# Binder substitutions against a bacterial peptidase M23 domain

The target is a bacterial peptidase M23 domain-containing protein.

Target sequence: MSFDIDLSNPFPSGFTGGLGGPNTGDHVPPNWYIQFGMDLGAGGGTQVFAAFDAHVTRYTPDNSAADTAHVYGAQLFMRAPNDMMGGFYTHLTDVSPDMAVGSSISRGDLLGTVLRFDPTAPHLHLALVEIIGGAPNGTYQGVDLYQLFQDTANTDDVTTVTFMQDGTPPVVN

Starting binder sequence: PISLYTPEEKAIYREIAYKLQAMIEEVKAMIDPNMDGEEREELETLLEVLEEADFQVNQPLIS

Predicted starting complex, target first:
């Protein structure tokens, strides 16, 4: 059964385009959270806000203070309340110490800030997925809403998106 | 840096990711809503383990 999700831009103050969206550069199959990544450019310390109402399904704590070759910041997987769509946010820092699997997130809530990279350009990596038939056993189909996020940069506009649950792309209203 | 892996190294991790995704789909296909509850729980646990491995394999591929 189709359903609606209210989406808003994680950067109401804007982001820098040109860092790549779904199916470009390193955003390649087979995993939806890589292939359908949107690299939304923003300086280190820029606030990142939740794009939709969700609950946290996986949380990887910020590794930016670790002495490791693989600094990626904090990472969050979230699913909408019906478990039929979700998102993956990475390259975060300053995430609340109370953040945990099961945390309830409202659209527009502060998730953290963009991790400062040097010399790599700072950005949020955000990917969206539709889960046809619902998690965990449903079919995960990556969602390309990059144009919507480009069109709503620098706004706090809320856009209703209808997910069809039949393999056809979501409808932006 | 987000990734210190060469393109060749990333290709190896991507090949492993393809294999893990295939295994995940195979396990999902074995789960039947009418099957024994204990058997279903065992397959769902296996699915969780495979999905965790898949996530770890994909860390070098995230940009």
């Amino acid at each position: 059964m189709s359903f609606d999700i209210d989406l808003s831009n994680p950067f109401p103050s804007g982001f820098t385009g040109g860092l790549g969206g779904p199916n470009t550069g390193d955003h390649v199959p087979p995993n939806w959270y890589i292939q359908f990544g949107m690299d939304l450019g923003a300086g280190g310390g820029t606030q990142v806000f939740a794009a939709f109402d969700a609950h946290v399904t996986r949380y990887t704590p910020d590794n930016s203070a670790a002495d490791t070759a693989h600094v990626y910041g904090a990472q969050l997987f979230m699913r909408a309340p019906n478990d039929m769509m979700g998102g993956f946010y990475t390259h975060l820092t300053d995430v609340s110490p109370d953040m945990a699997v099961g945390s309830s997130i409202s659209r527009g809530d502060l998730l953290g800030t963009v991790l400062r990279f040097d010399p790599t350009a700072p950005h949020l990596h955000l990917a969206l997925v539709e889960i046809i038939g619902g998690a965990p056993n449903g079919t995960y189909q990556g969602v390309d809403l990059y144009q919507l996020f480009q069109d709503t940069a620098n706004t706090d506009d809320v856009t209703t998106v209808t997910f069809m649950q039949d393999g056809t792309p979501p409808v932006v209203n | 840096p987000i990734s210190l892996y060469t393109p060749e190294e990333k290709a190896i991790y991507r090949e492993i990711a393809y294999k893990l995704q295939a295994m995940i789909e195979e396990v999902k296909a074995m789960i039947d809503p009418n099957m024994d509850g204990e058997e279903r729980e065992e397959l769902e646990t296996l699915l969780e383990v495979l999905e965790e491995a898949d996530f770890q394999v994909n860390q070098p591929l995230i940009s």

All structures and binding outcomes here are computed predictions, and none has been measured.

## 1. I62->A and S63->A

The I62->A, S63->A variant is predicted to bind more weakly than the starting design. In the binder's C-terminal loop, I62 rests against target I34 and F88, whereas alanine only grazes I34. Position 63 keeps its backbone hydrogen bonds to target H91, H123 and H125, so lost hydrophobic contact is a plausible cause.

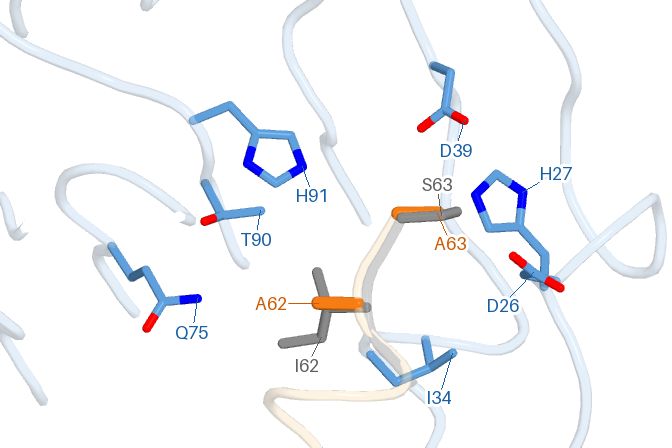
I62->A and S63->A near target I34 and H91, with old side chains gray, new ones orange and target residues blue. Throughout, dashed lines are the polar contacts of just the one model drawn; the discussion ignores those that don't recur across predictions.

## 2. A17->I and Q59->F

The A17->I, Q59->F variant shows greatly reduced predicted binding. Position 17, in helix 1, still meets target P30. In helix 2, Q59 lies against target Y72 and hydrogen-bonds to Q75; phenylalanine contacts both and target T60 but cannot make that bond. Either substitution may be responsible.

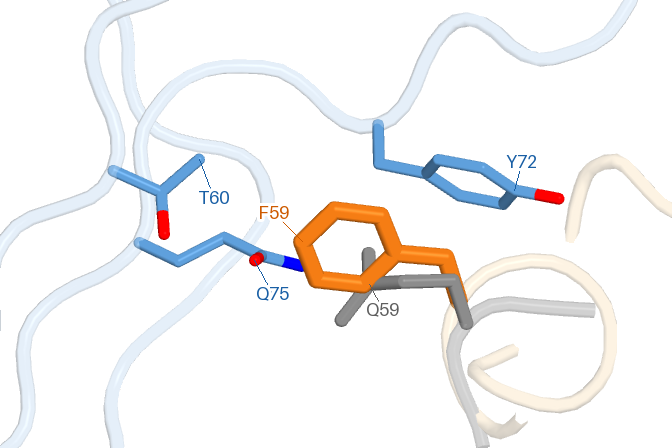
Q59->F with target T60, Y72 and Q75.

## 3. R14->W and N58->E

Computed against the starting design, R14->W with N58->E is negative for binding. In helix 1, tryptophan extends position 14's contact from target V28 to P30 and I34, but binder Y18 leaves target P29 and binder A17 leaves P30. In helix 2, glutamate keeps asparagine's hydrogen bonds to target N31 and Y33 while losing its packing against N31 and I34. The larger side chains may unsettle the neighboring fit.

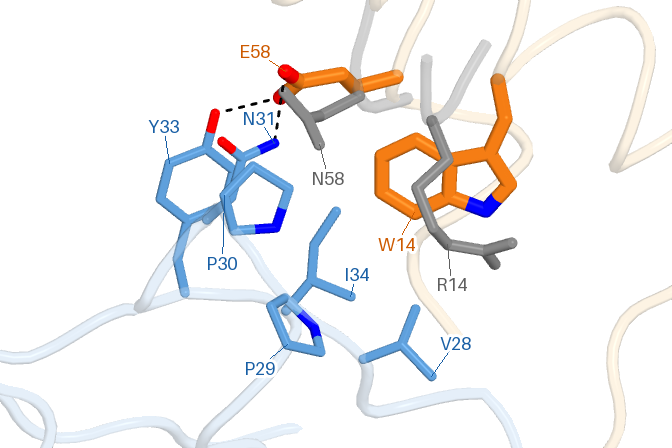
R14->W and N58->E with target V28, P30, N31, Y33 and I34.

## 4. Y18->L and Q59->L

In the Y18->L, Q59->L variant, the binder's modelled hold is much weaker. Y18, in helix 1, covers target P29 and P30, while leucine reaches only P30. L59 keeps target Y72 but loses the bond to Q75. Aromatic rings stack well on prolines, so the missing ring may contribute.

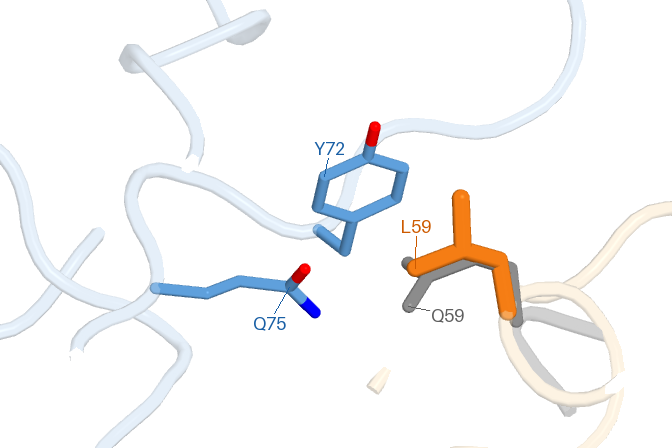
Q59->L with target Y72 and Q75.

## 5. R14->G and I31->V

With R14->G and I31->V, affinity is expected to decrease. Glycine gives up the contact with target V28 and may also loosen helix 1. Binder loop position 31 only brushes target N137 either way, making position 14 the likelier cause.

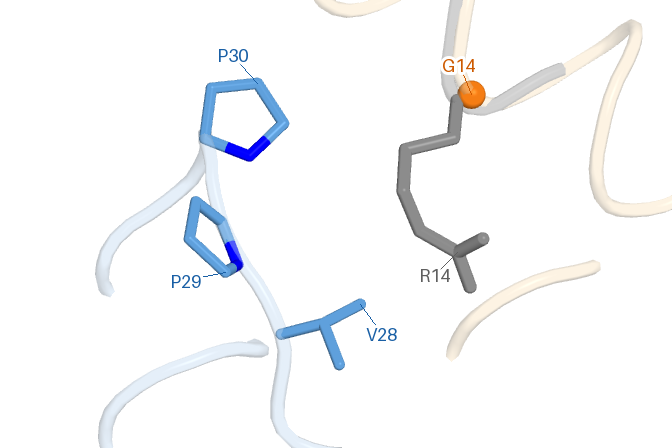
R14->G with target V28, P29 and P30.

## 6. L47->H and Q59->K

The L47->H, Q59->K variant's predicted affinity is roughly maintained. In helix 2, L47 skims target N137, while histidine settles against P136. K59 stays on target Y72 without bonding to Q75, which suggests that this bond is dispensable.

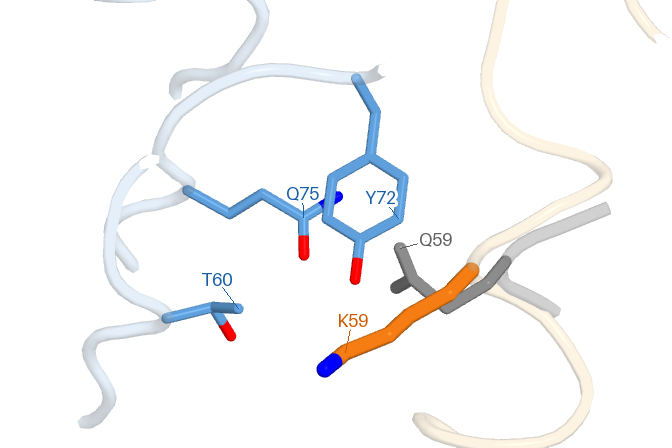
Q59->K with target T60, Y72 and Q75.

## 7. K10->T and K28->L

The K10->T, K28->L variant is predicted to bind more weakly than the starting design. Both substitutions remove polar links from helix 1. Threonine loses the salt bridge to target D26, and leucine stays against target N137 but cannot hydrogen-bond to the G138 backbone. Either loss could matter.

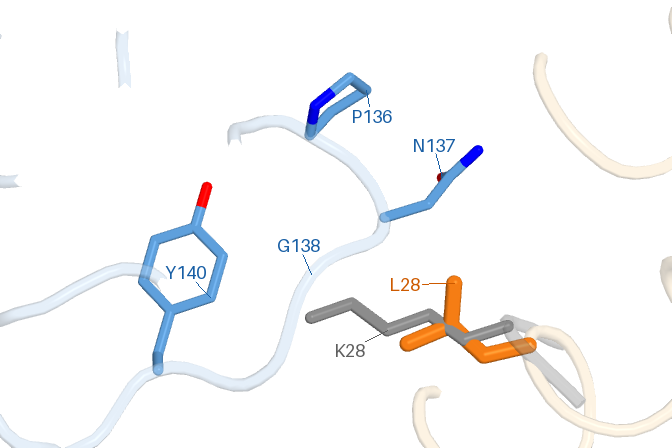
K28->L with target P136, N137, G138 and Y140.

## 8. E44->Q and V57->A

The E44->Q, V57->A variant shows improved predicted binding. Neither original helix 2 residue touches the target consistently. Glutamine's amide now hydrogen-bonds to target N137, while A57 remains out of contact. The gain could come from that bond or indirectly from the smaller residue at 57. Both substitutions carry forward in the best design so far.

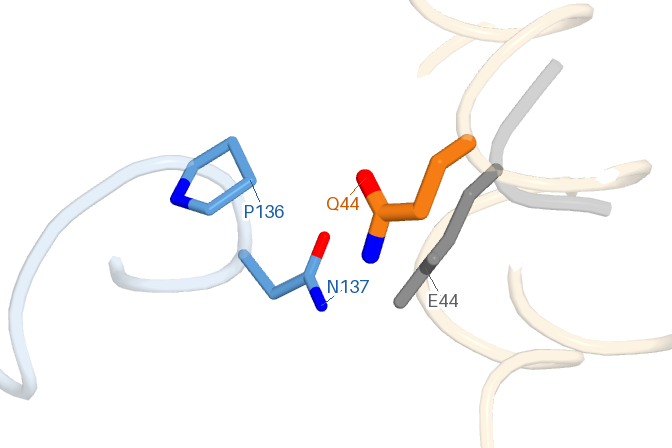
E44->Q with target P136 and N137.

## 9. P60->E and S63->A

Computed against the best design so far, P60->E with S63->A is negative for binding. Glutamate, in helix 2, gains a hydrogen bond and packing with target H70, where proline had no lasting contact. A63 still bonds to the target histidines through its backbone, while binder Q44 loses target N137. The contacts give no clear explanation.

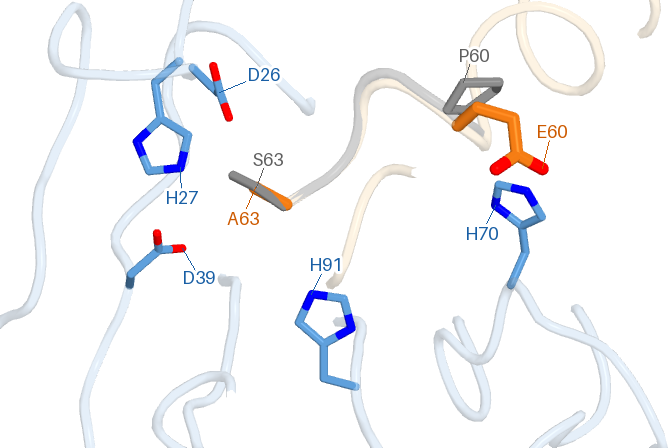
P60->E and S63->A with target D26, H27, H70 and H91.

## 10. K10->E and Q59->E

In the K10->E, Q59->E variant, the binder's modelled hold is much weaker. E10 loses the salt bridge and shares the negative charge of target D26. E59 touches target Y72 and Q75 without hydrogen bonding, and binder Q44 again loses target N137. Added negative charge probably suits this acidic target poorly.

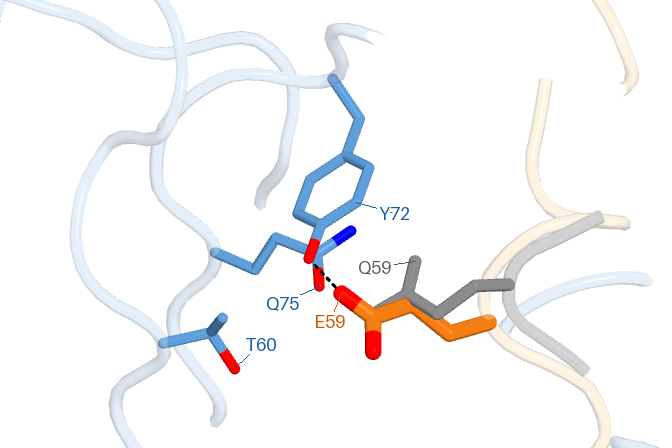
Q59->E with target T60, Y72 and Q75.

## 11. D54->N and Q59->R

With D54->N and Q59->R, affinity is expected to stay about level. In helix 2, N54 keeps aspartate's hydrogen bond to target N31 but drops the one to Y33. R59 preserves both the packing on target Y72 and the bond to Q75. Long side chains with hydrogen-bond donors seem acceptable at 59.

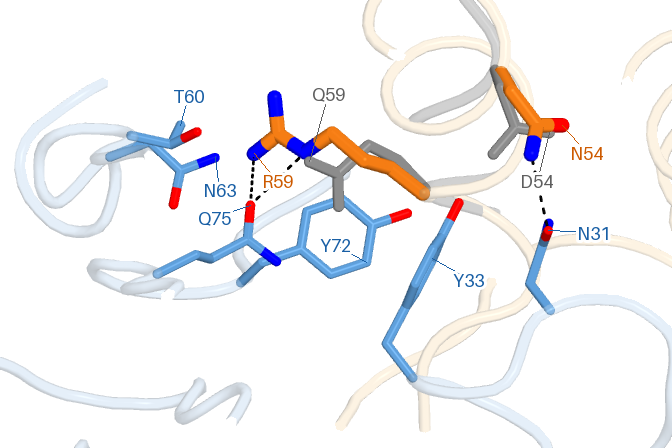
D54->N and Q59->R with target N31, Y33, Y72 and Q75.

## 12. K10->R and Y18->W

The K10->R, Y18->W variant's predicted affinity is essentially maintained. Tryptophan covers target P29 and P30 as tyrosine does. Arginine makes only glancing contact with target D26, so positive charge at 10 may matter more than a well-formed salt bridge.

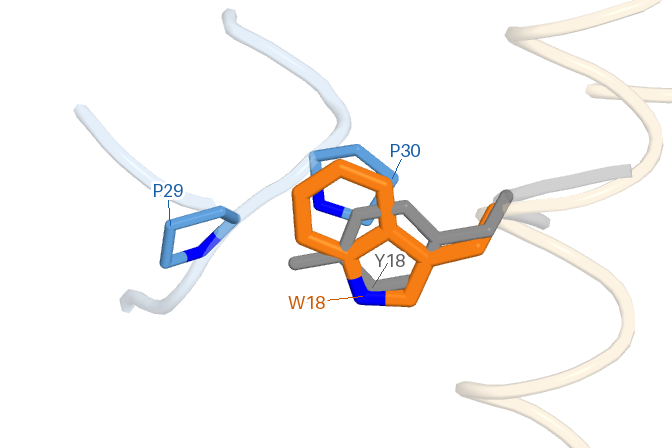
Y18->W with target P29 and P30.

## 13. I31->H and N58->M

The I31->H, N58->M variant is predicted to bind on par with the best design so far. Histidine loosens position 31's contact with target N137. Methionine trades the hydrogen bonds to target N31 and Y33 for packing against N31. Those bonds appear replaceable, though new contacts from binder K28 and L47 may compensate.

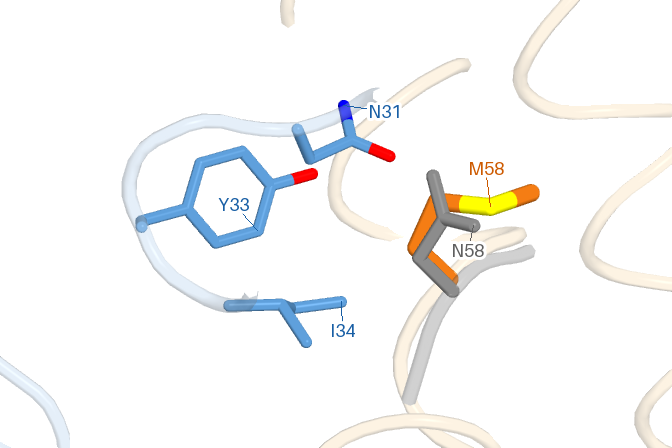
N58->M with target N31, Y33 and I34.

## 14. Y18->F and Q44->A

The Y18->F, Q44->A variant shows little change in predicted binding. Phenylalanine still covers target P29 and P30, suggesting that the ring matters more than the hydroxyl. A44 loses the bond to target N137 and just grazes P136, which casts doubt on that bond as the source of variant 8's gain.

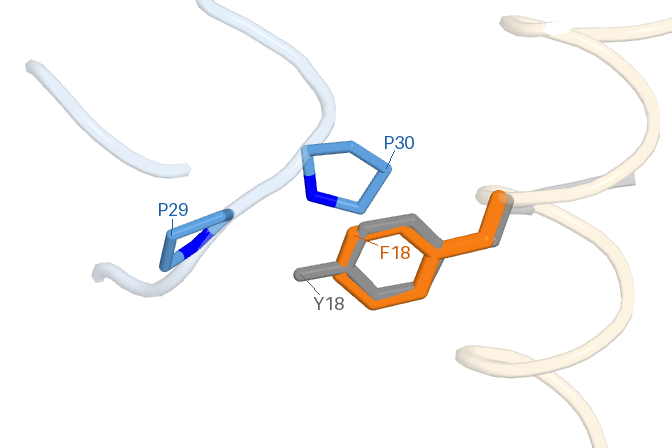
Y18->F with target P29 and P30.

## 15. V49->M and N58->S

Computed against the best design so far, V49->M with N58->S is positive for binding. Position 49, in helix 2, has no persistent target contact before or after. Serine keeps the hydrogen bond to target N31 and packs against Y33 instead of bonding to it, while binder Q21 gains a bond to N31. A smaller residue may fit better here, although M49 could contribute indirectly. Both substitutions join the best design so far.

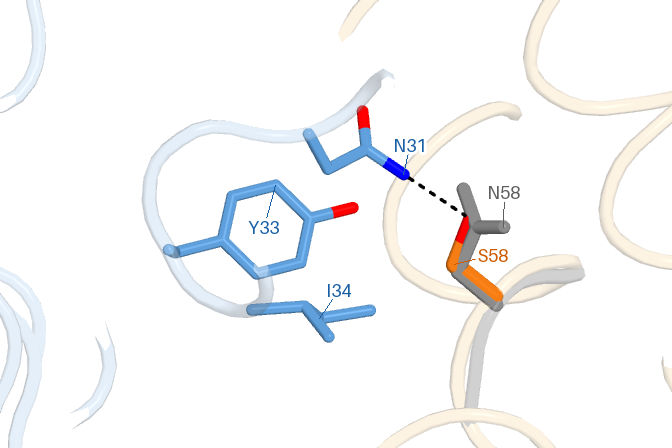
N58->S with target N31, Y33 and I34.

## 16. Q44->E and S58->A

In the Q44->E, S58->A variant, the binder's modelled hold is about unchanged. E44 exchanges the bond to target N137 for contact with P136. A58 stays against target Y33, but both it and binder Q21 lose their bonds to N31. Neither the amide at 44 nor the hydroxyl at 58 seems essential.

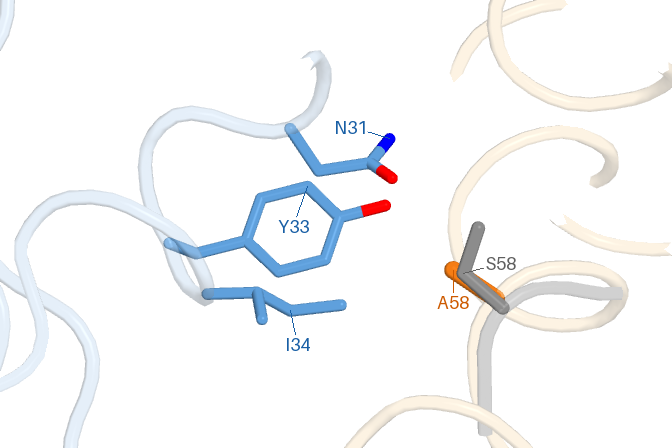
S58->A with target N31, Y33 and I34.

## 17. L47->W and L61->V

With L47->W and L61->V, affinity is expected to decrease. Tryptophan extends from target P136 to N137, while binder I31 loses N137. Position 61, in helix 2, only skims target D26 and I34 either way. Farther off, binder L4 and R14 lose contacts with target A69 and P29, so the large ring may shift the binder.

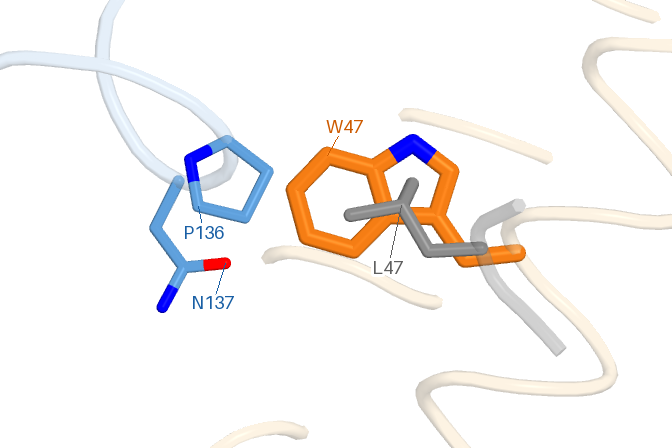
L47->W with target P136 and N137.

## 18. A17->D and S63->L

The A17->D, S63->L variant's predicted affinity decreases. Aspartate puts a charge against nonpolar target P30, which is probably unfavorable. L63 touches target D26, and its backbone bonds to H91 and H123 instead of H91 and H125. Binder Q21 and S58 also lose their bonds to target N31.

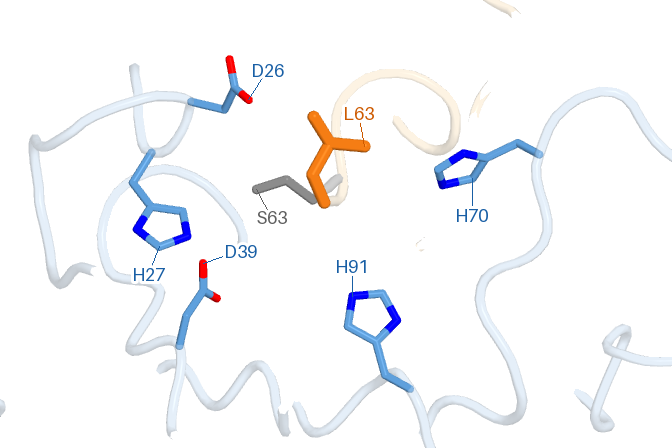
S63->L with target D26, H27, H70 and H91.

## The final design and what the target favors

The best design overall is variant 15, which carries E44->Q, V49->M, V57->A and N58->S and is predicted to bind far better than the start.

Final binder sequence: PISLYTPEEKAIYREIAYKLQAMIEEVKAMIDPNMDGEEREELQTLLEMLEEADFQASQPLIS

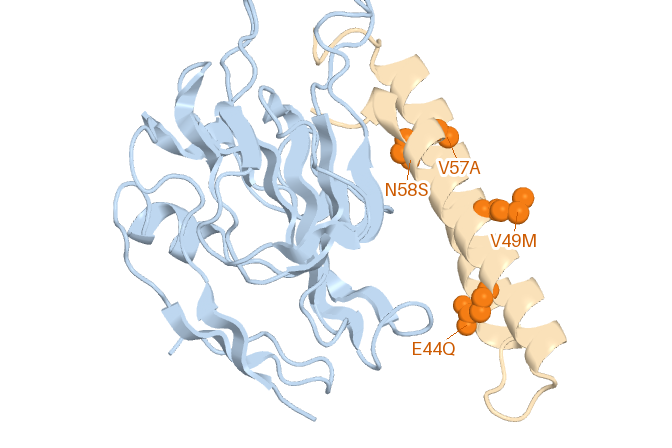
The final complex, with the target pale blue, the binder pale orange and side chains that differ from the start as orange spheres.

Substitutions came in pairs, so individual preferences are inferences. Along helix 1, the predictions favor an aromatic residue at 18 over target P29 and P30, alanine at 17, a positive charge at 10 near target D26, and keeping R14 and K28.

In helix 2, binder F55 sits among target Y33, R58, Q75, F77 and F88, and binder E52 pairs with target R58; neither was varied. The predictions favor serine or alanine at binder position 58, and glutamine, lysine or arginine at 59 against target Y72. Position 44 is tolerant. At the tail, they favor keeping I62 against target I34 and F88, and S63 beside the target histidines.

The predictions disfavor variants carrying acidic residues at 10, 17, 58, 59 or 60, hydrophobic residues at 59, tryptophan at 14 or 47, or alanine or leucine at 63.